The target is a bacterial peptide modification chaperone of the PqqD family. The binder, a nanobody, meets it at a site formed by a strand and neighbouring helices. All structures and binding effects described here come from computation rather than experiment.

Target sequence: MGKLTRNPSVNWRVETHREERALEALLDPEREGEDLETGTVGTVTLLSDGVMHQLNLMGGEIWKLCDGSLDRNGILDSLMQTFEADRQTVKEDLDEFLSDMIRRGLMHEGK

Starting nanobody: QVQLQESGGGLVQAGGSLRLSCAASGNVDIRKRMGWYRQAPGKEREFVAAIVGGVATEYADSVKGRFTISRDNAKNTVYLQMNSLKPEDTAVYYCASGGDRYWGQGTQVTVSS

The two are predicted to dock like this:
Amino acid sequence: MGKLTRNPSVNWRVETHREERALEALLDPEREGEDLETGTVGTVTLLSDGVMHQLNLMGGEIWKLCDGSLDRNGILDSLMQTFEADRQTVKEDLDEFLSDMIRRGLMHEGK
Amino acid sequence: QVQLQESGGGLVQAGGSLRLSCAASGNVDIRKRMGWYRQAPGKEREFVAAIVGGVATEYADSVKGRFTISRDNAKNTVYLQMNSLKPEDTAVYYCASGGDRYWGQGTQVTVSS
């Protein structure tokens, strides 16, 4: 499994206000059962070919980790240190996201 | 056998809202890329929105800020919440599974001025 690298021609930004709000919700000890899939808050935005991609907190972390230094397992391990979620569920979501981004040329998986 | 079934379309006044549902059945895995497309009479089918894994949503420029895609894994259903509707949103809306290449039959949305 090769290292994951963002396509450098993709424009992206961190939505700092949304990211701060998402982190506060994640770290709130009174938070109950926040569903990662209901993440309508776009913490990182990608702009490519007339499409706006809104990544939730986990998606934004994945995108940031794809700097050429980690393979899929390294990314998964890093996510498991930040998010209290089922490892297999996170792995399935990570694999689908990475495969889709690679297929569309927004990301590259090296050897 | 029907793999994707859209519902929730109808007639609505400009500025109104509708929520479309796409119920998936059979071998359709909604954890893969799921999308909404639309086709107005005499026009080509165009991308509206997609959801990819539990982590990313995508929107065409023409609908960003007004439409929200979401999913409910327990119900095996994908939704498109459409707010601030405009007459140019009038179209047949289709749900599609990008990984499985399944398309629904479509649901008509008509926005009157």

Numbering is sequential along each chain and follows no antibody scheme. Initially, the binder's CDR2 pairs backbones with the target at Met52, Gln54 and Asn56, while CDR1 reaches the target's acidic Glu92, Glu96 and Asp100. Each step mutates the best nanobody so far, called the template, and is compared with it.

## Step 1: positions 56 and 99

Aspartate goes in place of Ala56, a CDR2 residue lying against target Phe97, and asparagine in place of Gly99, a CDR3 residue with no lasting contact. The variant ranks better and becomes the template. Asp56 hydrogen-bonds to target His53 and touches Leu55 and Phe97, despite the like charge of Asp100 nearby. Asn99 hydrogen-bonds to target Arg103. Either new bond could explain the gain.

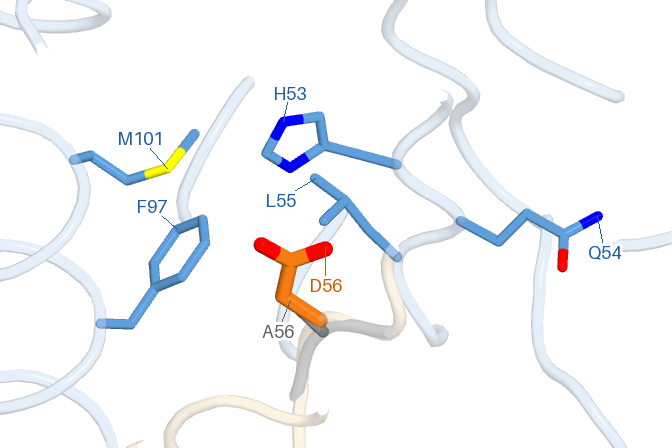
Aspartate in place of Ala56 near target His53, Leu55 and Phe97, with the old side chain gray, the new one orange and target residues blue. These views use one predicted model apiece and draw its polar contacts as dashes; only those that persist from model to model count as bonds in the text.

## Step 2: positions 31, 52 and 54

Tyrosine goes in place of Arg31, proline in place of Val52 and arginine in place of Gly54. The originals respectively form a salt bridge with target Asp93, touch Glu96 and Asp100, and bond through the backbone to Asn56. This design scores far below the template. It has no reliably modelled position on the target, leaving the cause unresolved.

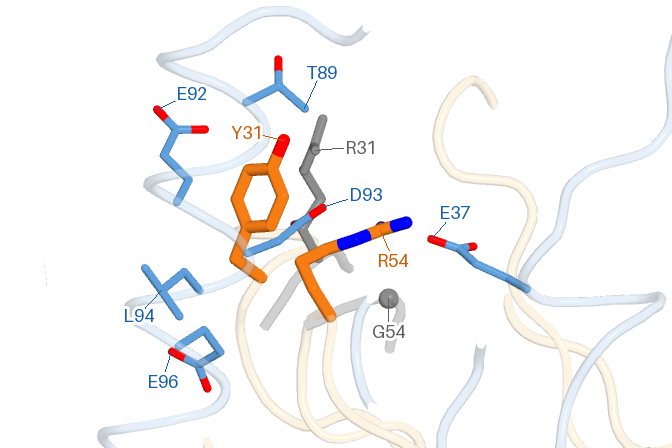
Arginine in place of Gly54 and tyrosine in place of Arg31, overlaid on the earlier pose near target Glu37, Glu92 and Asp93.

## Step 3: positions 52 and 55

This step puts leucine in place of Val52, beside target Glu96 and Asp100, and tryptophan in place of Val55, which pairs backbones with target Asn56 and touches Met58, Gly59 and Phe97. Binding is predicted to be far worse. The complex is too uncertain to read, although two larger side chains may crowd the interface.

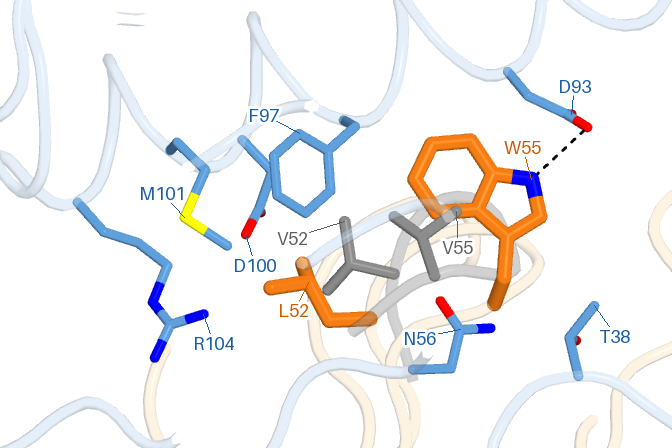
Tryptophan in place of Val55 and leucine in place of Val52, with target Asn56, Phe97 and Asp100.

## Step 4: positions 33 and 55

Lysine in place of Arg33 alters a residue with a backbone hydrogen bond to target Glu96 and a salt bridge to Asp100. Glycine in place of Val55 removes the side chain beside target Met58 and Phe97. The pair ranks far worse, and no dependable arrangement emerges. Lysine keeps the charge but offers fewer hydrogen bonds, while glycine gives up hydrophobic contact. Either might matter.

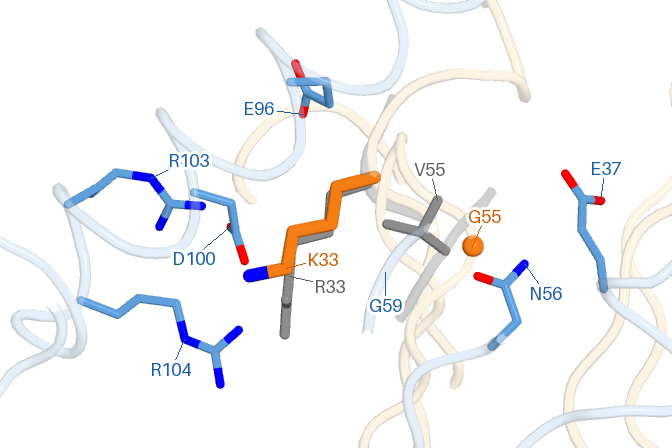
Glycine in place of Val55 and lysine in place of Arg33, overlaid on the earlier pose near target Asn56, Glu96 and Asp100.

## Step 5: positions 54 and 99

The mutations are phenylalanine in place of Gly54, whose backbone bonds to target Asn56, and alanine in place of Asn99, the partner of target Arg103. Together they are expected to hurt greatly. Alanine cannot make the side-chain hydrogen bond, but with the docking uncertain, neither mutation can be singled out.

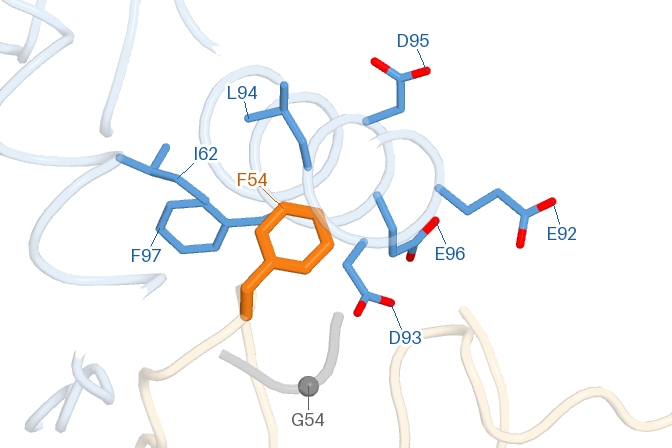
Phenylalanine in place of Gly54, overlaid on the earlier pose near target Asp93, Glu96 and Phe97.

## Step 6: position 57

Phenylalanine goes in place of Thr57, which hydrogen-bonds to the backbone of target Gln54. The design is predicted to bind far better and becomes the template. Phe57 retains the backbone pairing and adds contacts with target Gly39 and Asn56. Its ring probably covers surface that threonine is too small to reach.

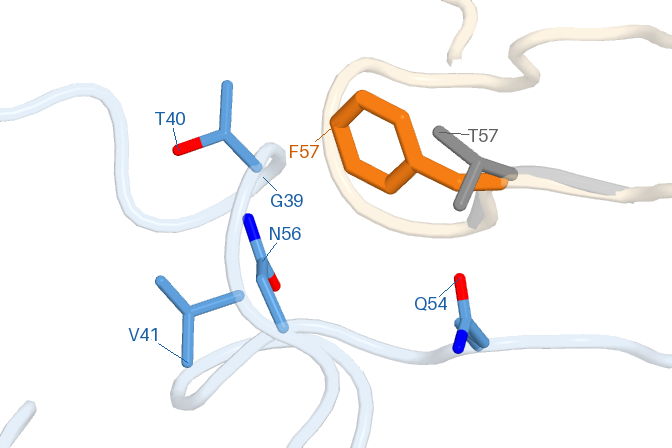
Phenylalanine in place of Thr57, with target Gly39, Val41, Gln54 and Asn56.

## Step 7: positions 32 and 52

Serine goes in place of Lys32, which rests against target Glu96, and arginine in place of Val52, next to Glu96 and Asp100. The result scores far below the template, with no trustworthy placement. Arginine complements those acids in charge but may be too large here, and serine removes a positive charge.

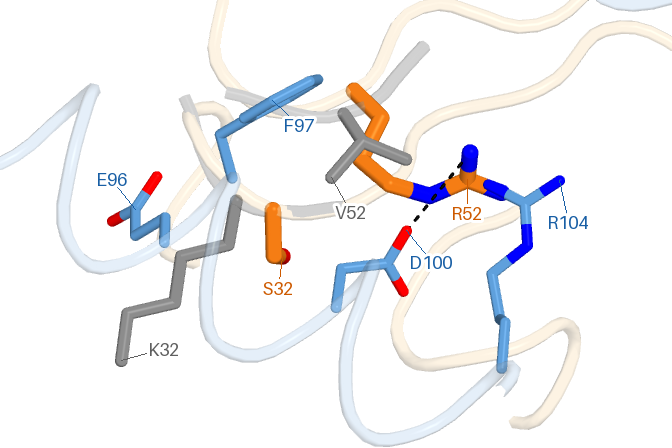
Arginine in place of Val52 and serine in place of Lys32, with target Glu96 and Asp100.

## Step 8: position 52

The sole mutation is histidine in place of Val52, again beside target Glu96 and Asp100. It is predicted to be highly damaging. His52 hydrogen-bonds to target Asp100, but the binder's Arg33 loses its bonds to both acids. The ring probably displaces a more valuable interaction than it supplies.

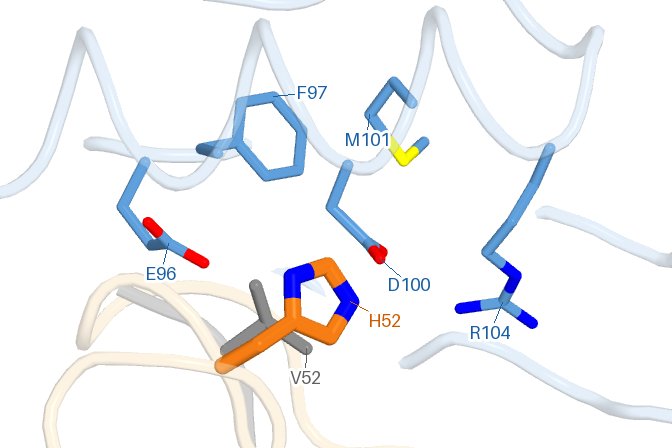
Histidine in place of Val52, with target Glu96, Asp100 and Arg104.

## Step 9: positions 56, 59 and 99

Arginine goes in place of Asp56, threonine in place of Tyr59 and leucine in place of Asn99. The originals respectively bond to target His53, pair backbones with Met52 and graze Arg103. The combination ranks far worse, and its orientation is unresolved. Losing the aspartate is one possible cause among several.

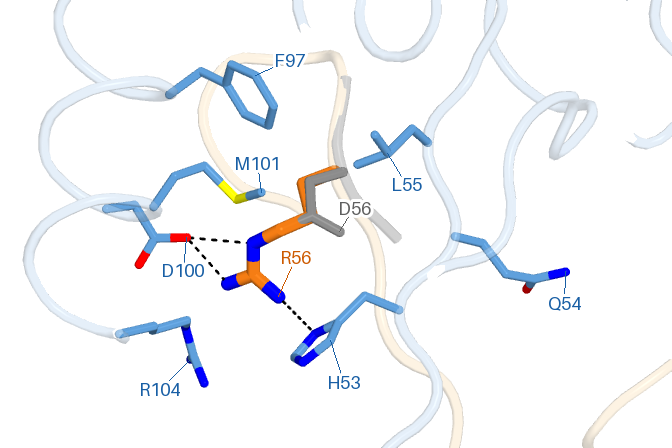
Arginine in place of Asp56, with target His53, Phe97 and Asp100.

## Step 10: positions 31 and 33

CDR1 receives leucine in place of Arg31 and valine in place of Arg33. Arg31 bonds to the backbone of target Thr89 and forms salt bridges with Glu92 and Asp93, while Arg33 engages Glu96 and Asp100. Predicted binding is far worse. Leu31 finds no lasting partner, and Val33 merely touches target Glu96. The likely cost is the loss of charge pairing along this acidic helix.

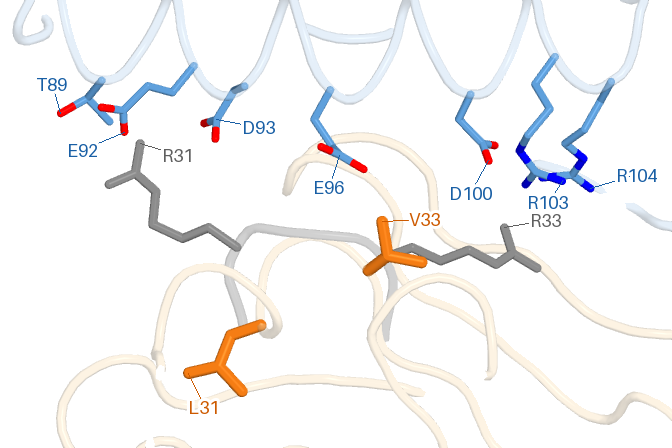
Valine in place of Arg33 and leucine in place of Arg31, with target Glu92, Asp93, Glu96 and Asp100.

## Step 11: positions 31, 54 and 55

Glutamate goes in place of Arg31, the partner of target Glu92 and Asp93. Alanine in place of Gly54 and leucine in place of Val55 alter two residues bonded to target Asn56. The variant scores far below the template. Both bonds to Asn56 survive, but Glu31 only brushes target Glu96, and the binder's Lys32 and Arg33 lose their contacts with Glu96 and Asp100. Charge repulsion plausibly pushes CDR1 away, though it is not tested alone.

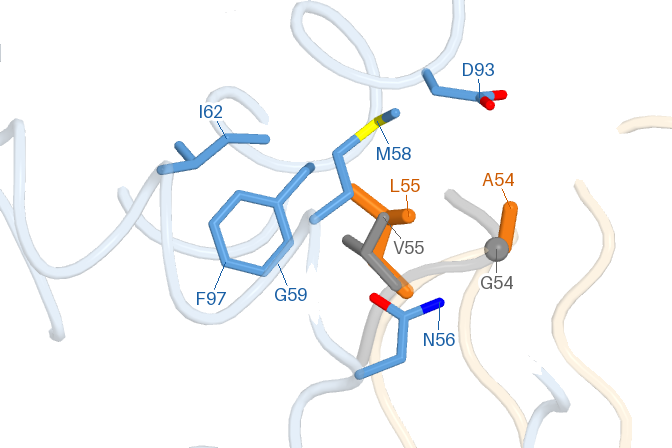
Leucine in place of Val55 and alanine in place of Gly54, with target Asn56, Met58 and Phe97.

## Step 12: positions 53, 54 and 58

Alanine goes in place of Gly53, which skims target Asp93 and Glu96, and asparagine in place of Gly54, bonded to target Asn56. Glutamine goes in place of Glu58, which bonds to target His53 and Arg104 but lies near the like-charged Asp100. The set is expected to help and becomes the template. Ala53 sits more firmly against both acids, Asn54 keeps the backbone bond, and Gln58 hydrogen-bonds to target Asp100. Closer packing and relieved repulsion may outweigh the lost salt bridges from Glu58 to target Arg104 and from Arg71 to target Glu37.

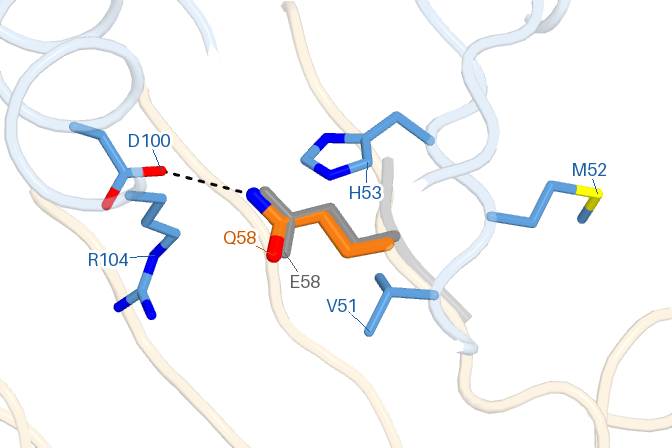
Glutamine in place of Glu58, with target His53, Asp100 and Arg104.

## Step 13: position 56

Leucine goes in place of Asp56, which bonds to target His53 and touches Leu55 and Phe97. It ranks far worse. Leu56 touches the same three residues without the hydrogen bond. The binder's Arg33 also loses its bond to target Glu96, and Gln58 switches from target Asp100 to His53. Aspartate apparently supports a polar network that greasy contact cannot replace.

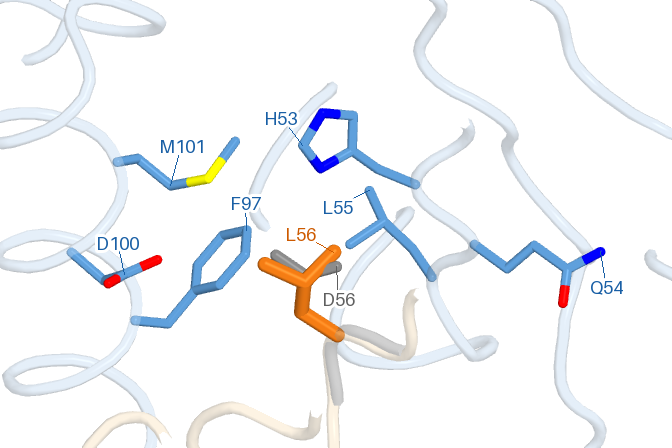
Leucine in place of Asp56, with target His53, Leu55 and Phe97.

## Step 14: position 57

Tyrosine goes in place of Phe57, which in this template lies against target Val41 and pairs backbones with Gln54. The mutation is predicted to be tolerated, ranking about level, so the template stays. Both contacts persist, suggesting that the ring matters and the hydroxyl adds little.

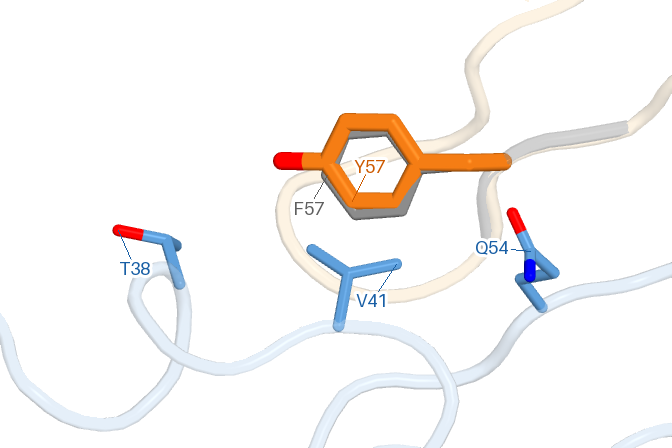
Tyrosine in place of Phe57, with target Thr38, Val41 and Gln54.

## Step 15: positions 54 and 59

Glutamate in place of Asn54 and leucine in place of Tyr59 alter residues whose backbones bond to target Asn56 and Met52, respectively. The design scores about the same, and the template is kept. Both bonds remain, although Leu59 no longer lies against Met52 and Ala53 loses touch with target Glu96. Positions 54 and 59 seem to contribute mainly through their backbones.

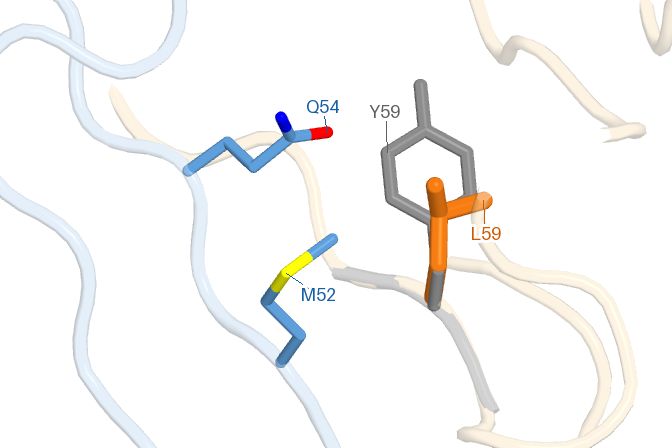
Leucine in place of Tyr59, with target Met52 and Gln54.

## Step 16: positions 56 and 59

Isoleucine goes in place of Asp56, the partner of target His53, and histidine in place of Tyr59, beside target Met52. The pair is predicted to be severely damaging and yields no credible complex. Isoleucine, like leucine, cannot bond to His53 through its side chain, though His59 may share the blame.

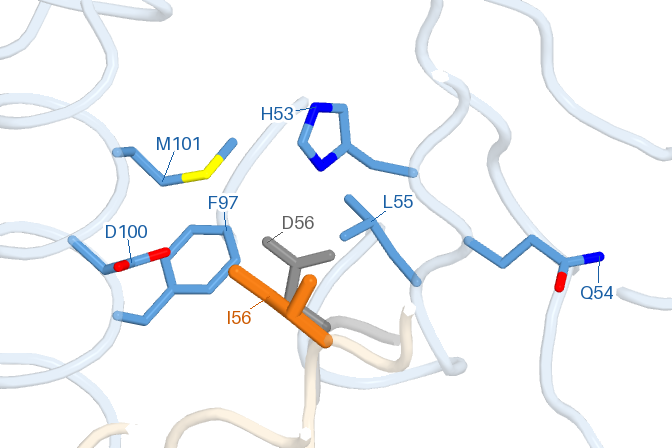
Isoleucine in place of Asp56, with target His53, Leu55 and Phe97.

## Step 17: positions 31, 53 and 54

Tyrosine goes in place of Arg31, isoleucine in place of Ala53 and leucine in place of Asn54. The originals respectively form a salt bridge with target Asp93, touch Asp93 and Glu96, and bond to Asn56. The variant ranks worse. Tyr31 hydrogen-bonds to Asp93 and the other two keep their contacts, but the binder's Arg33 and Val52 lose contact with target Glu96, as Val55 does with Met58. Lost charge or added bulk may loosen the fit.

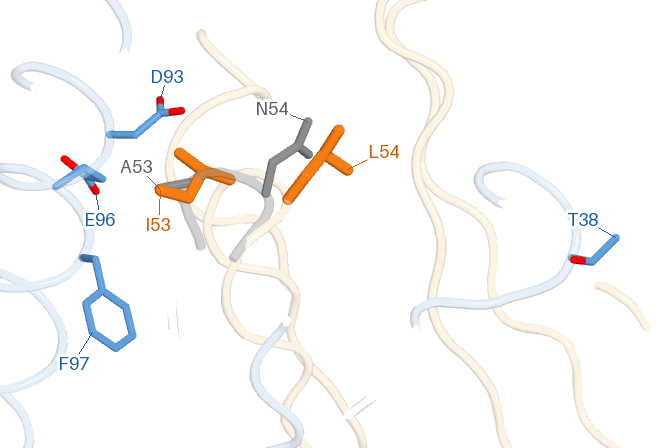
Isoleucine in place of Ala53 and leucine in place of Asn54, with target Asp93, Glu96 and Phe97.

## What the predictions favor

The best design is the template from step 12, carrying Ala53, Asn54, Asp56, Phe57, Gln58 and Asn99. It ranks far better than the start, and its interface is predicted with confidence.

Final nanobody: QVQLQESGGGLVQAGGSLRLSCAASGNVDIRKRMGWYRQAPGKEREFVAAIVANVDFQYADSVKGRFTISRDNAKNTVYLQMNSLKPEDTAVYYCASGNDRYWGQGTQVTVSS

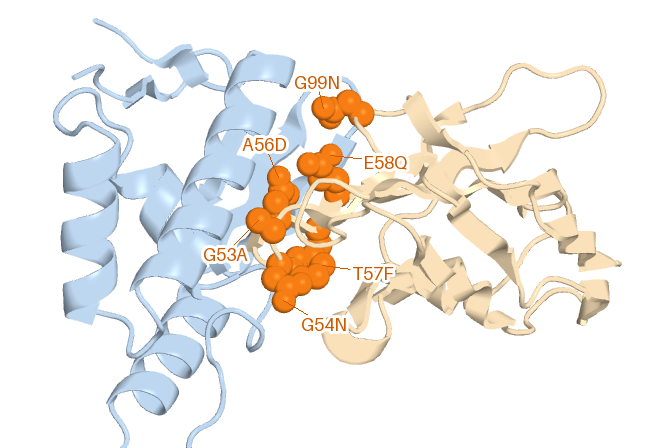
The final complex, with the target pale blue, the binder pale orange and side chains that differ from the start as orange spheres.

The predictions favor a CDR2 whose backbone pairs with target Met52, Gln54 and Asn56. Single mutations give the firmest guidance: an aromatic ring at binder position 57 near target Val41, aspartate at 56 bonding to target His53, and compact valine at 52. Evidence from combined mutations supports positive side chains at 31 to 33 facing target Asp93, Glu96 and Asp100, valine at 55 against Met58 and Phe97, alanine at 53, and neutral amides at 58 and 99 for target Asp100 and Arg103. Positions 54 and 59 accept some variation.

The changes to avoid are bulk at 52, a hydrophobic replacement for Asp56, and loss or reversal of CDR1's positive charge. Disturbing the hold of the binder's Arg33 on the acidic helix repeatedly accompanies weaker predicted binding.